# Substitutions in an antibody Fv against an SCP2 domain-containing protein

The starting design is an antibody Fv that sits on a largely helical, methionine-rich surface of an SCP2 domain-containing protein from Actinomycetota. All structures and binding changes are computational predictions, not measurements.

Target: MSYPFLSEEWMSAARAIREKYADQVPEVEADLRINQVIQEVPFGDGEVESYLDTSSGKVVMELGSLDEPDVTITTDYDTARALFVDQDPAIAMQAFMNGKVKVQGDMMKLMAMQTALPSNEFSEKIAQEIKDITEG

Starting design: VH: QVQLVQSGAEVKKPGASVKVSCKASGYNIADHDTNWMRQAPGQGLEWMGWIDLSRRETKYADKFQGRVTFTLDTSISTAYMELSRLRSDDTAVYYCARIDLYEDDPFDYWGQGTLVTVSS VL: DVVMTQSPLSLPVTLGQPASISCRSSQSDPLFSWLHLAHWYLQKPGQSPQLLIYKTIDRFSGVPDRFSGSGSGTDFTLKISRVEAEDVGVYYCMQIWGLKYTFGQGTKLEIK

This is the structural model for those sequences.
């Protein structure tokens, strides 16, 4: 079963996937709080706000926004899917270099978090399962 | 006109400390980070760390942790790097720099360098 | 820790000919790799380093258009379309990773 990226159904399914592997993924030691503003969304009123929060030691991703984020990222729907679902480094890097991704806030903290986020075989399973539930 | 002017060359004995100054003009050092680098003779550039008063944060490269201290005196627009327990392999040119590469209008300004020679 | 590996370390070039310098980052992260861009510096003899290229592709103010940068994944390249006498010096790639600045070993460009 697959769902539109960032739909309520997608968010629920992605959360369930992360919970499924929660005990097998290392805790996130660093604290990163990101608001995301996604434009040109093909449903609803055309814009979605979501956030990513690791302050609890786990990756939390939900609709809505944080009051005091470290970083706010603004981009369009297709670019956001390429960044967060496809996770293709070449496509992601080109999007950022071409100005399709606007970043406001603590860029250095955002960059620092890359070395602090755990990666193991279960992190790869989560990424693949999230990709598998994402429409088209 | 942004400019970073460093203190003059120093000769030190092993075990001593050195304090290099970096006077900024054309901007407020309280509003931006100050990076410190060094370059041993015939060698490449090595980052030592940065200090950022606006974020109340200081980062030291692991190699220098415990031996280096960065401070600022905003009243005279001057940054300082103090390196203690000097060894002969600390002989290098030391640079301060203001680097901000992720803005639409980037900044990259370096001091002229300060030679520190450590010899017995 | 991240290591930036440059190639070649010594680059003799005939005036007017192209030059290319490679830089590879030892780290990759599928989620945030898009934030770890390469920056290029030139240190001319007896001078402080000067920025040439930032964020992999952007030329710094006053840098001639014969300098260009590119990158994909962990591999980054600086190109000089036609080397001139004033291009002599040591070229460094740099990346910011985990709040740390990491320089490559340097590539010494000389006119042969």
């Amino acid at each position: 079963m697959s769902y539109p990226f960032l739909s309520e159904e997608w968010m629920s399914a992605a959360r369930a996937i992360r919970e499924k592997y929660a005990d097998q993924v290392p805790e996130v030691e660093a604290d990163l709080r990101i608001n995301q503003v996604i434009q040109e969304v093909p449903f609803g009123d055309g814009e979605v706000e979501s956030y990513l929060d690791t302050s609890s030691g786990k990756v939390v991703m939900e609709l809505g926004s944080l009051d005091e984020p470290d970083v706010t990222i603004t981009t369009d729907y297709d670019t956001a899917r390429a960044l967060f679902v496809d996770q293709d480094p070449a496509i992601a890097m080109q999007a950022f270099m071409n100005g399709k991704v606007k970043v406001q806030g603590d860029m250095m903290k955002l960059m620092a978090m890359q070395t602090a986020l755990p990666s193991n075989e279960f992190s790869e399973k989560i990424a693949q399962e999230i990709k598998d539930i994402t429409e088209g | 006109q942004v400019q970073l002017v460093q203190s003059g060359a120093e000769v030190k004995k092993p075990g001593a400390s050195v304090k290099v100054s970096c006077k900024a003009s054309g901007y407020n050092i309280a509003d931006h980070d100050t990076n410190w680098m060094r370059q041993a003779p015939g060698q490449g550039l090595e980052w030592m760390g940065w200090i950022d008063l606006s974020r109340r944060e200081t980062k030291y490269a692991d190699k220098f942790q415990g031996r280096v201290t960065f401070t600022l005196d905003t009243s005279i627009s001057t940054a300082y790097m103090e390196l203690s327990r000097l060894r002969s392999d600390d002989t290098a040119v030391y640079y301060c720099a203001r680097i901000d590469l992720y803005e639409d209008d980037p900044f990259d300004y370096w001091g002229q360098g300060t030679l520190v020679t450590v010899s017995s | 820790d991240v290591v930036m590996t440059q190639s070649p370390l010594s680059l003799p070039v005939t005036l007017g000919q192209p030059a290319s310098i490679s830089c590879r980052s030892s780290q990759s992260d599928p989620l945030f790799s898009w934030l770890h861009l390469a920056h290029w510096y030139l240190q001319k003899p007896g001078q402080s380093p000067q920025l040439l290229i930032y964020k992999t592709i952007d030329r710094f103010s006053g840098v001639p258009d014969r300098f260009s940068g590119s990158g994909s994944g962990t591999d980054f390249t600086l190109k000089i379309s036609r080397v001139e006498a004033e291009d002599v010096g040591v070229y460094y790639c740099m990346q910011i990773w985990g709040l740390k600045y990491t320089f490559g070993q340097g590539t010494k460009l000389e006119i042969k």

Numbering is sequential along each chain. Light-chain W34 lies against target I73, A92, F96 and V103, and light-chain L37 against M93, F96 and M97. CDR-L3 follows the target helix from M108 to T115. Heavy-chain Y102 meets target F96, M107 and M111, while heavy-chain R55 forms a salt bridge with target D106.

## Light-chain T56V

The substitution T56V is made in the light-chain framework, and the predicted outcome is a large improvement. Both side chains contact target M97, and light-chain L35 gains target M107. Valine replaces threonine's hydroxyl with a methyl group, which probably suits the nonpolar methionine without adding bulk. This mutant becomes the incumbent, the design on which further substitutions are made.

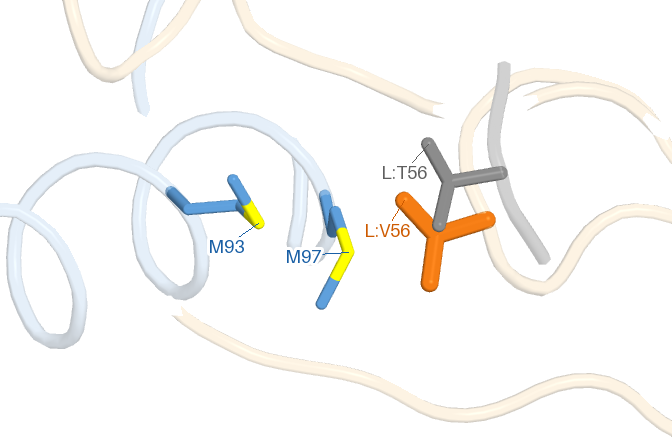
Light-chain T56V beside target M93 and M97, with the old side chain gray, the new one orange and target residues blue. The close-ups each come from a single predicted structure, whose polar contacts are dashed; the text follows the consensus of the predictions, so the two can differ.

## Heavy-chain Y102L

Predicted binding under heavy-chain Y102L, in CDR-H3, is impaired. Leucine keeps target M107 and M111 but loses F96, and light-chain contacts with target M93, M107 and T115 lapse. The aromatic ring may provide reach that matters in this background.

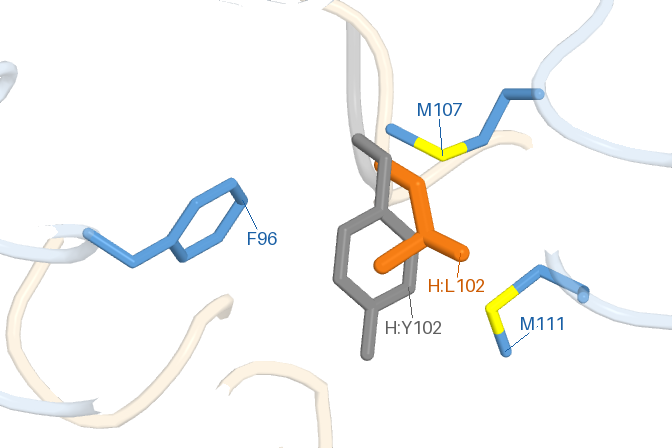
Heavy-chain Y102L with target F96, M107 and M111.

## Light-chain L35F and V56W

Together, light-chain L35F and V56W greatly weaken modelled binding. In the incumbent, L35 touches target F96, M107 and L110, and V56 touches M97. The mutant cannot be placed reliably on the target. Crowding by the larger rings is plausible, but neither substitution can be blamed individually.

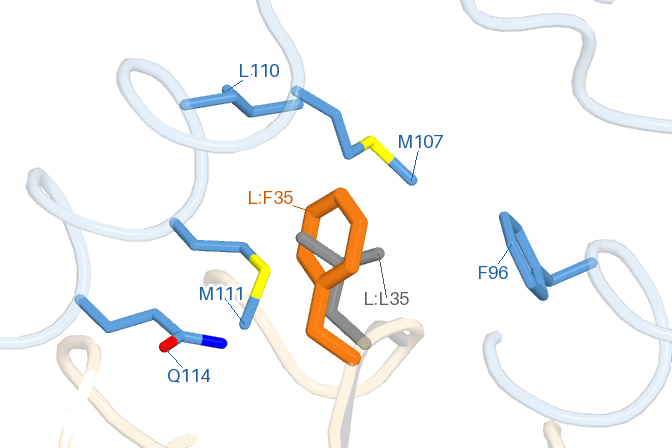
Light-chain L35F with target F96, M107, L110, M111 and Q114.

## Light-chain L31D and W97S

The prediction for light-chain L31D with W97S is a probable loss in affinity. In CDR-L1, aspartate gives up leucine's contact with target L117. In CDR-L3, serine only grazes target Q114, where tryptophan covers Q114 and T115. Both substitutions remove nonpolar surface, so either could be responsible.

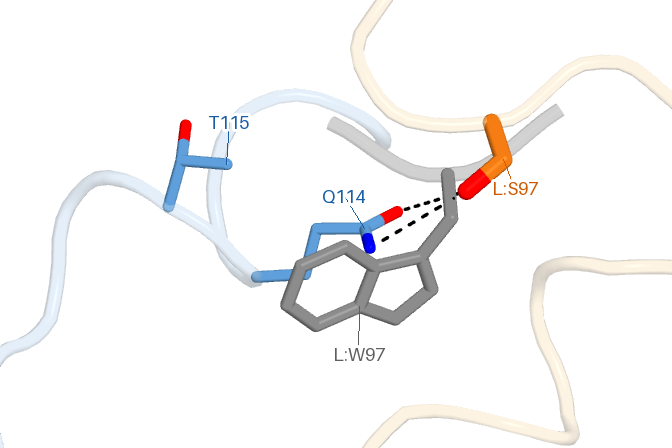
Light-chain W97S with target Q114 and T115.

## Light-chain L35S

For the mutant carrying light-chain L35S, computed association is strongly disfavored relative to the incumbent. No dependable binding arrangement emerges. A small, polar serine presumably cannot fill leucine's hydrophobic niche among target F96, M107 and L110.

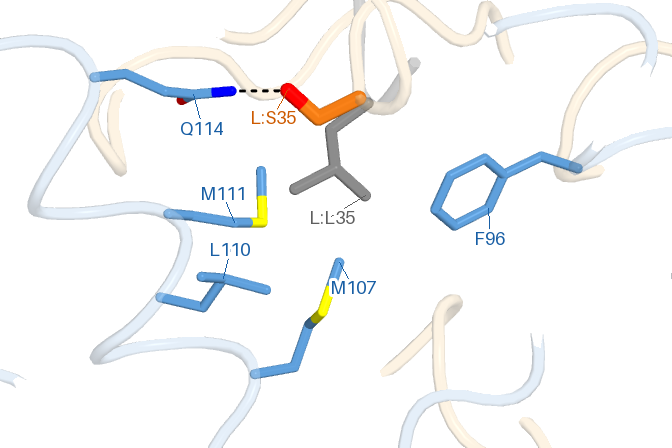
Light-chain L35S with target F96, M107, L110, M111 and Q114.

## Heavy-chain Y102V and light-chain I57W

Heavy-chain Y102V is combined with light-chain I57W, and predicted binding declines. Valine, like leucine, retains target M107 and M111 but misses F96. Tryptophan keeps target M97 and adds Q94, while neighboring light-chain V56 shifts from M97 to M93. Either the missing ring or that shift could account for the decline.

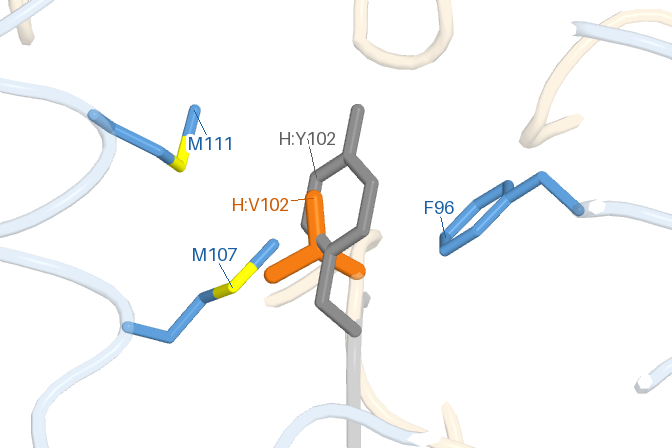
Heavy-chain Y102V with target F96, M107 and M111.

## Light-chain L99G

Modelled binding is impaired by light-chain L99G. This CDR-L3 leucine rests on target M108 and A112, whereas glycine only brushes M108 and M111. Removing the side chain probably leaves that helix face poorly covered.

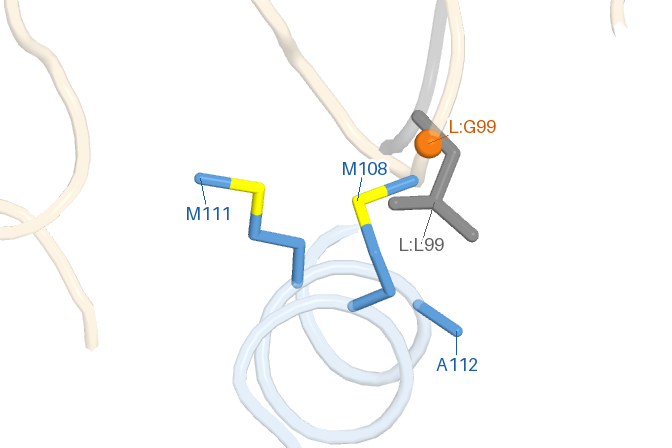
Light-chain L99G with target M108, M111 and A112.

## Light-chain L99F

Light-chain L99F weakens predicted binding relative to the incumbent. Despite its size, phenylalanine loses target A112 and scarcely reaches M108. Taken with glycine, this suggests that leucine's branched shape matters as well as its hydrophobicity.

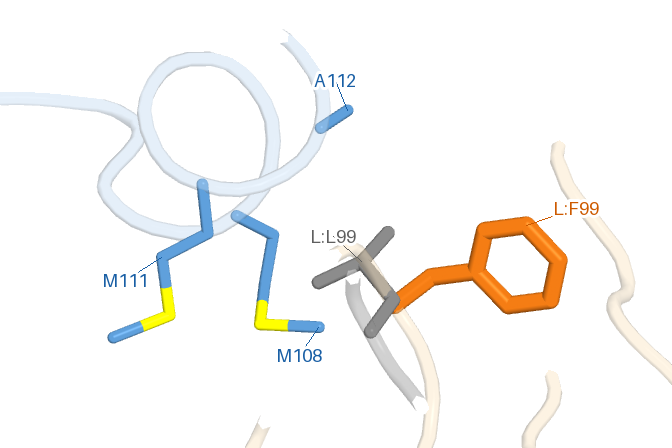
Light-chain L99F with target M108, M111 and A112.

## Light-chain L37Y

A large loss in affinity is expected for light-chain L37Y. Tyrosine meets target M93 and F96 just as leucine does, although light-chain L35 loses target M107. These contacts do not explain so large an effect; the added bulk or hydroxyl may be hard to accommodate.

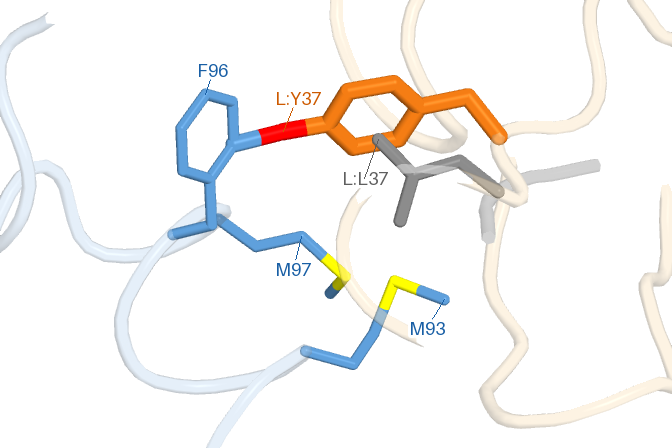
Light-chain L37Y with target M93, F96 and M97.

## Light-chain G98F

With light-chain G98F, computed association is disfavored. Phenylalanine lies against target Q114 and T115, but the CDR-L3 backbone hydrogen bond to Q114 disappears. CDR-L1 gains contacts with target Q87, P89 and M93, while light-chain W34 loses L83 and V101. The gains apparently do not offset the losses.

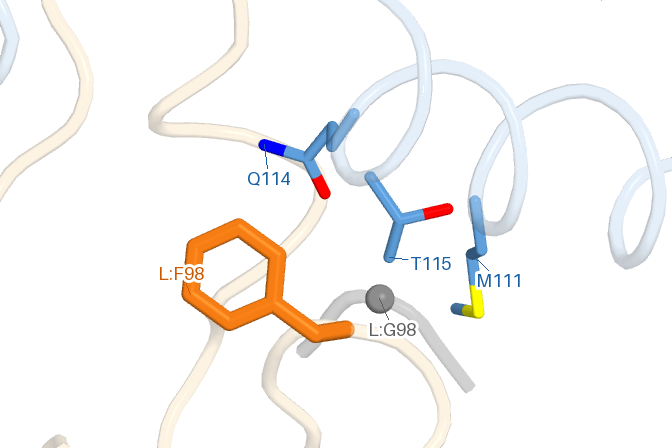
Light-chain G98F with target M111, Q114 and T115.

## Light-chain P30G

Light-chain P30G is introduced in CDR-L1, and predicted binding improves greatly. Proline's contact with target Q87 is lost, and glycine makes no stable contact itself. However, nearby light-chain F32 now reaches target L32 and I34, and trades its packing against Q114 for a backbone hydrogen bond. A more flexible backbone probably lets the loop seat this ring better. The mutant, which retains V56, becomes the incumbent.

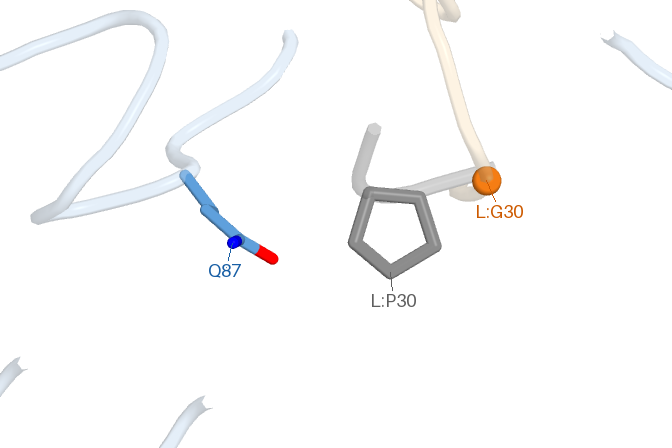
Light-chain P30G with target Q87.

## Heavy-chain D52I and light-chain H36A

Modelled binding under heavy-chain D52I with light-chain H36A is improved. In CDR-H2, aspartate has no lasting target contact, whereas isoleucine meets target M108, as heavy-chain W50 now does too. Light-chain position 36 only skims target M93 and Q114 before and after. Nonpolar cover for M108 is a plausible explanation, but neither substitution is tested alone. Both enter the incumbent.

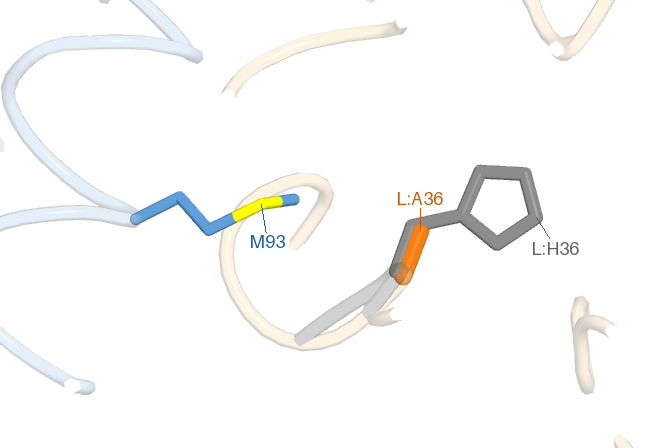
Light-chain H36A with target M93.

## Light-chain A36F

Light-chain A36F weakens computed binding relative to the incumbent. The ring engages target Q114 more fully than alanine does, but light-chain S72 loses its packing against target A90. Bulk here may displace another part of the interface.

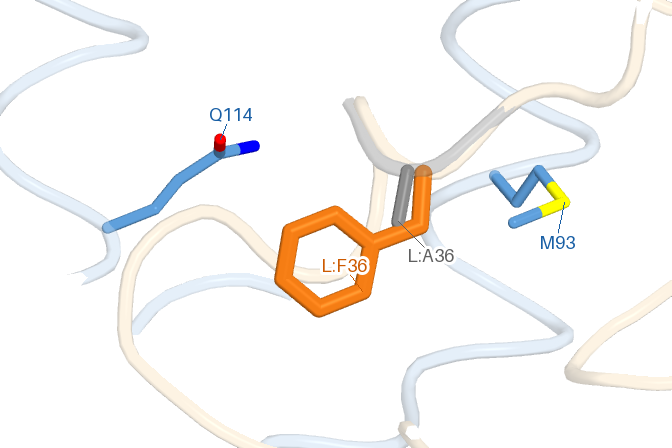
Light-chain A36F with target M93 and Q114.

## Light-chain K55I and L99Y

Light-chain K55I with L99Y is predicted to cost affinity. In CDR-L2, isoleucine contacts target F96, where lysine only grazes M97. Tyrosine loses leucine's hold on target M108, M111 and A112. This echoes L99F, although the effect of K55I cannot be separated.

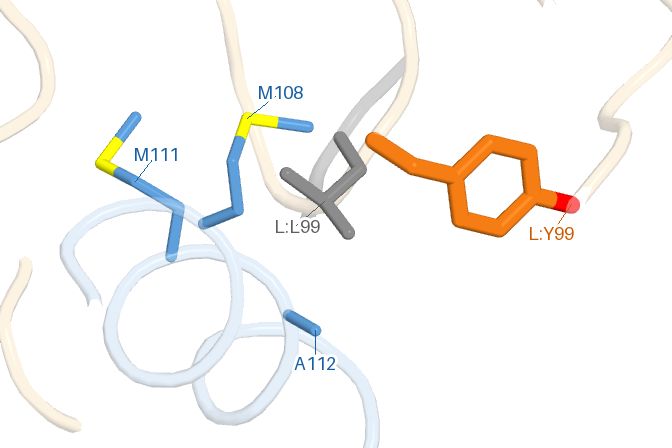
Light-chain L99Y with target M108, M111 and A112.

## Heavy-chain Y102I

For heavy-chain Y102I, predicted association is about on par with the incumbent, which stays in place. Both side chains contact target M107 and M111. In this background tyrosine no longer engages target F96, which may explain why an aliphatic replacement is now tolerated. Isoleucine could also simply fit better than leucine or valine.

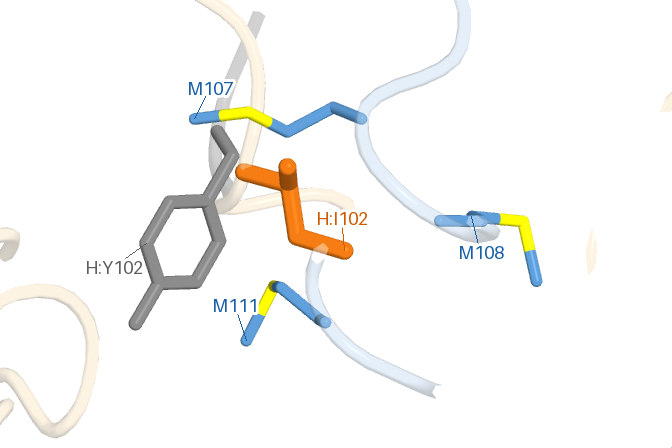
Heavy-chain Y102I with target M107, M108 and M111.

## Light-chain W34I

The substitution W34I is made in the light chain, and modelled binding declines. Isoleucine keeps target L83, A92, F96 and V101 but loses M93 and V103. The broad indole ring probably spans this hydrophobic patch more completely.

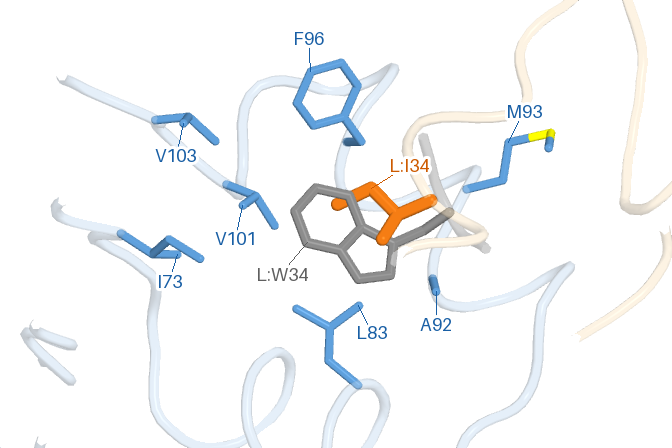
Light-chain W34I with target I73, L83, A92, M93, F96, V101 and V103.

## The resulting design

The best design carries light-chain T56V, P30G and H36A with heavy-chain D52I. It is predicted to bind far better than the starting design, and its interface is modelled with confidence.

Final design: VH: QVQLVQSGAEVKKPGASVKVSCKASGYNIADHDTNWMRQAPGQGLEWMGWIILSRRETKYADKFQGRVTFTLDTSISTAYMELSRLRSDDTAVYYCARIDLYEDDPFDYWGQGTLVTVSS VL: DVVMTQSPLSLPVTLGQPASISCRSSQSDGLFSWLALAHWYLQKPGQSPQLLIYKVIDRFSGVPDRFSGSGSGTDFTLKISRVEAEDVGVYYCMQIWGLKYTFGQGTKLEIK

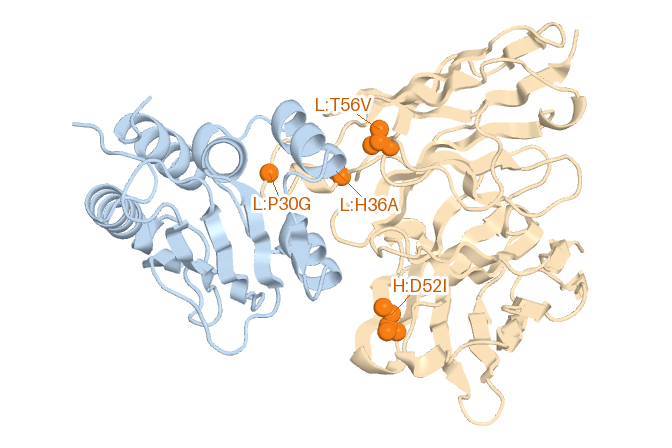
The whole final complex, with the target pale blue, the binder pale orange and side chains that differ from the start as orange spheres.

## What the target favors

The predictions favor closely fitted hydrophobic side chains against the target's methionines and F96. On the light chain, this means a broad tryptophan at 34, leucines at 35, 37 and 99, and a compact valine at 56. They also favor glycine at light-chain 30 and 98, where it accompanies backbone hydrogen bonds from F32 and G98 to target Q114. Heavy-chain 102 covers target M107 and M111 with tyrosine or, in the final background, isoleucine.

Paired substitutions lend less direct support to isoleucine at heavy-chain 52 with alanine at light-chain 36, and to retaining light-chain L31 and W97. On the light chain, the predictions argue against shrinking positions 34, 35 or 99, and against phenylalanine at 36, 98 or 99 or tyrosine at 37, even where the ring adds a contact.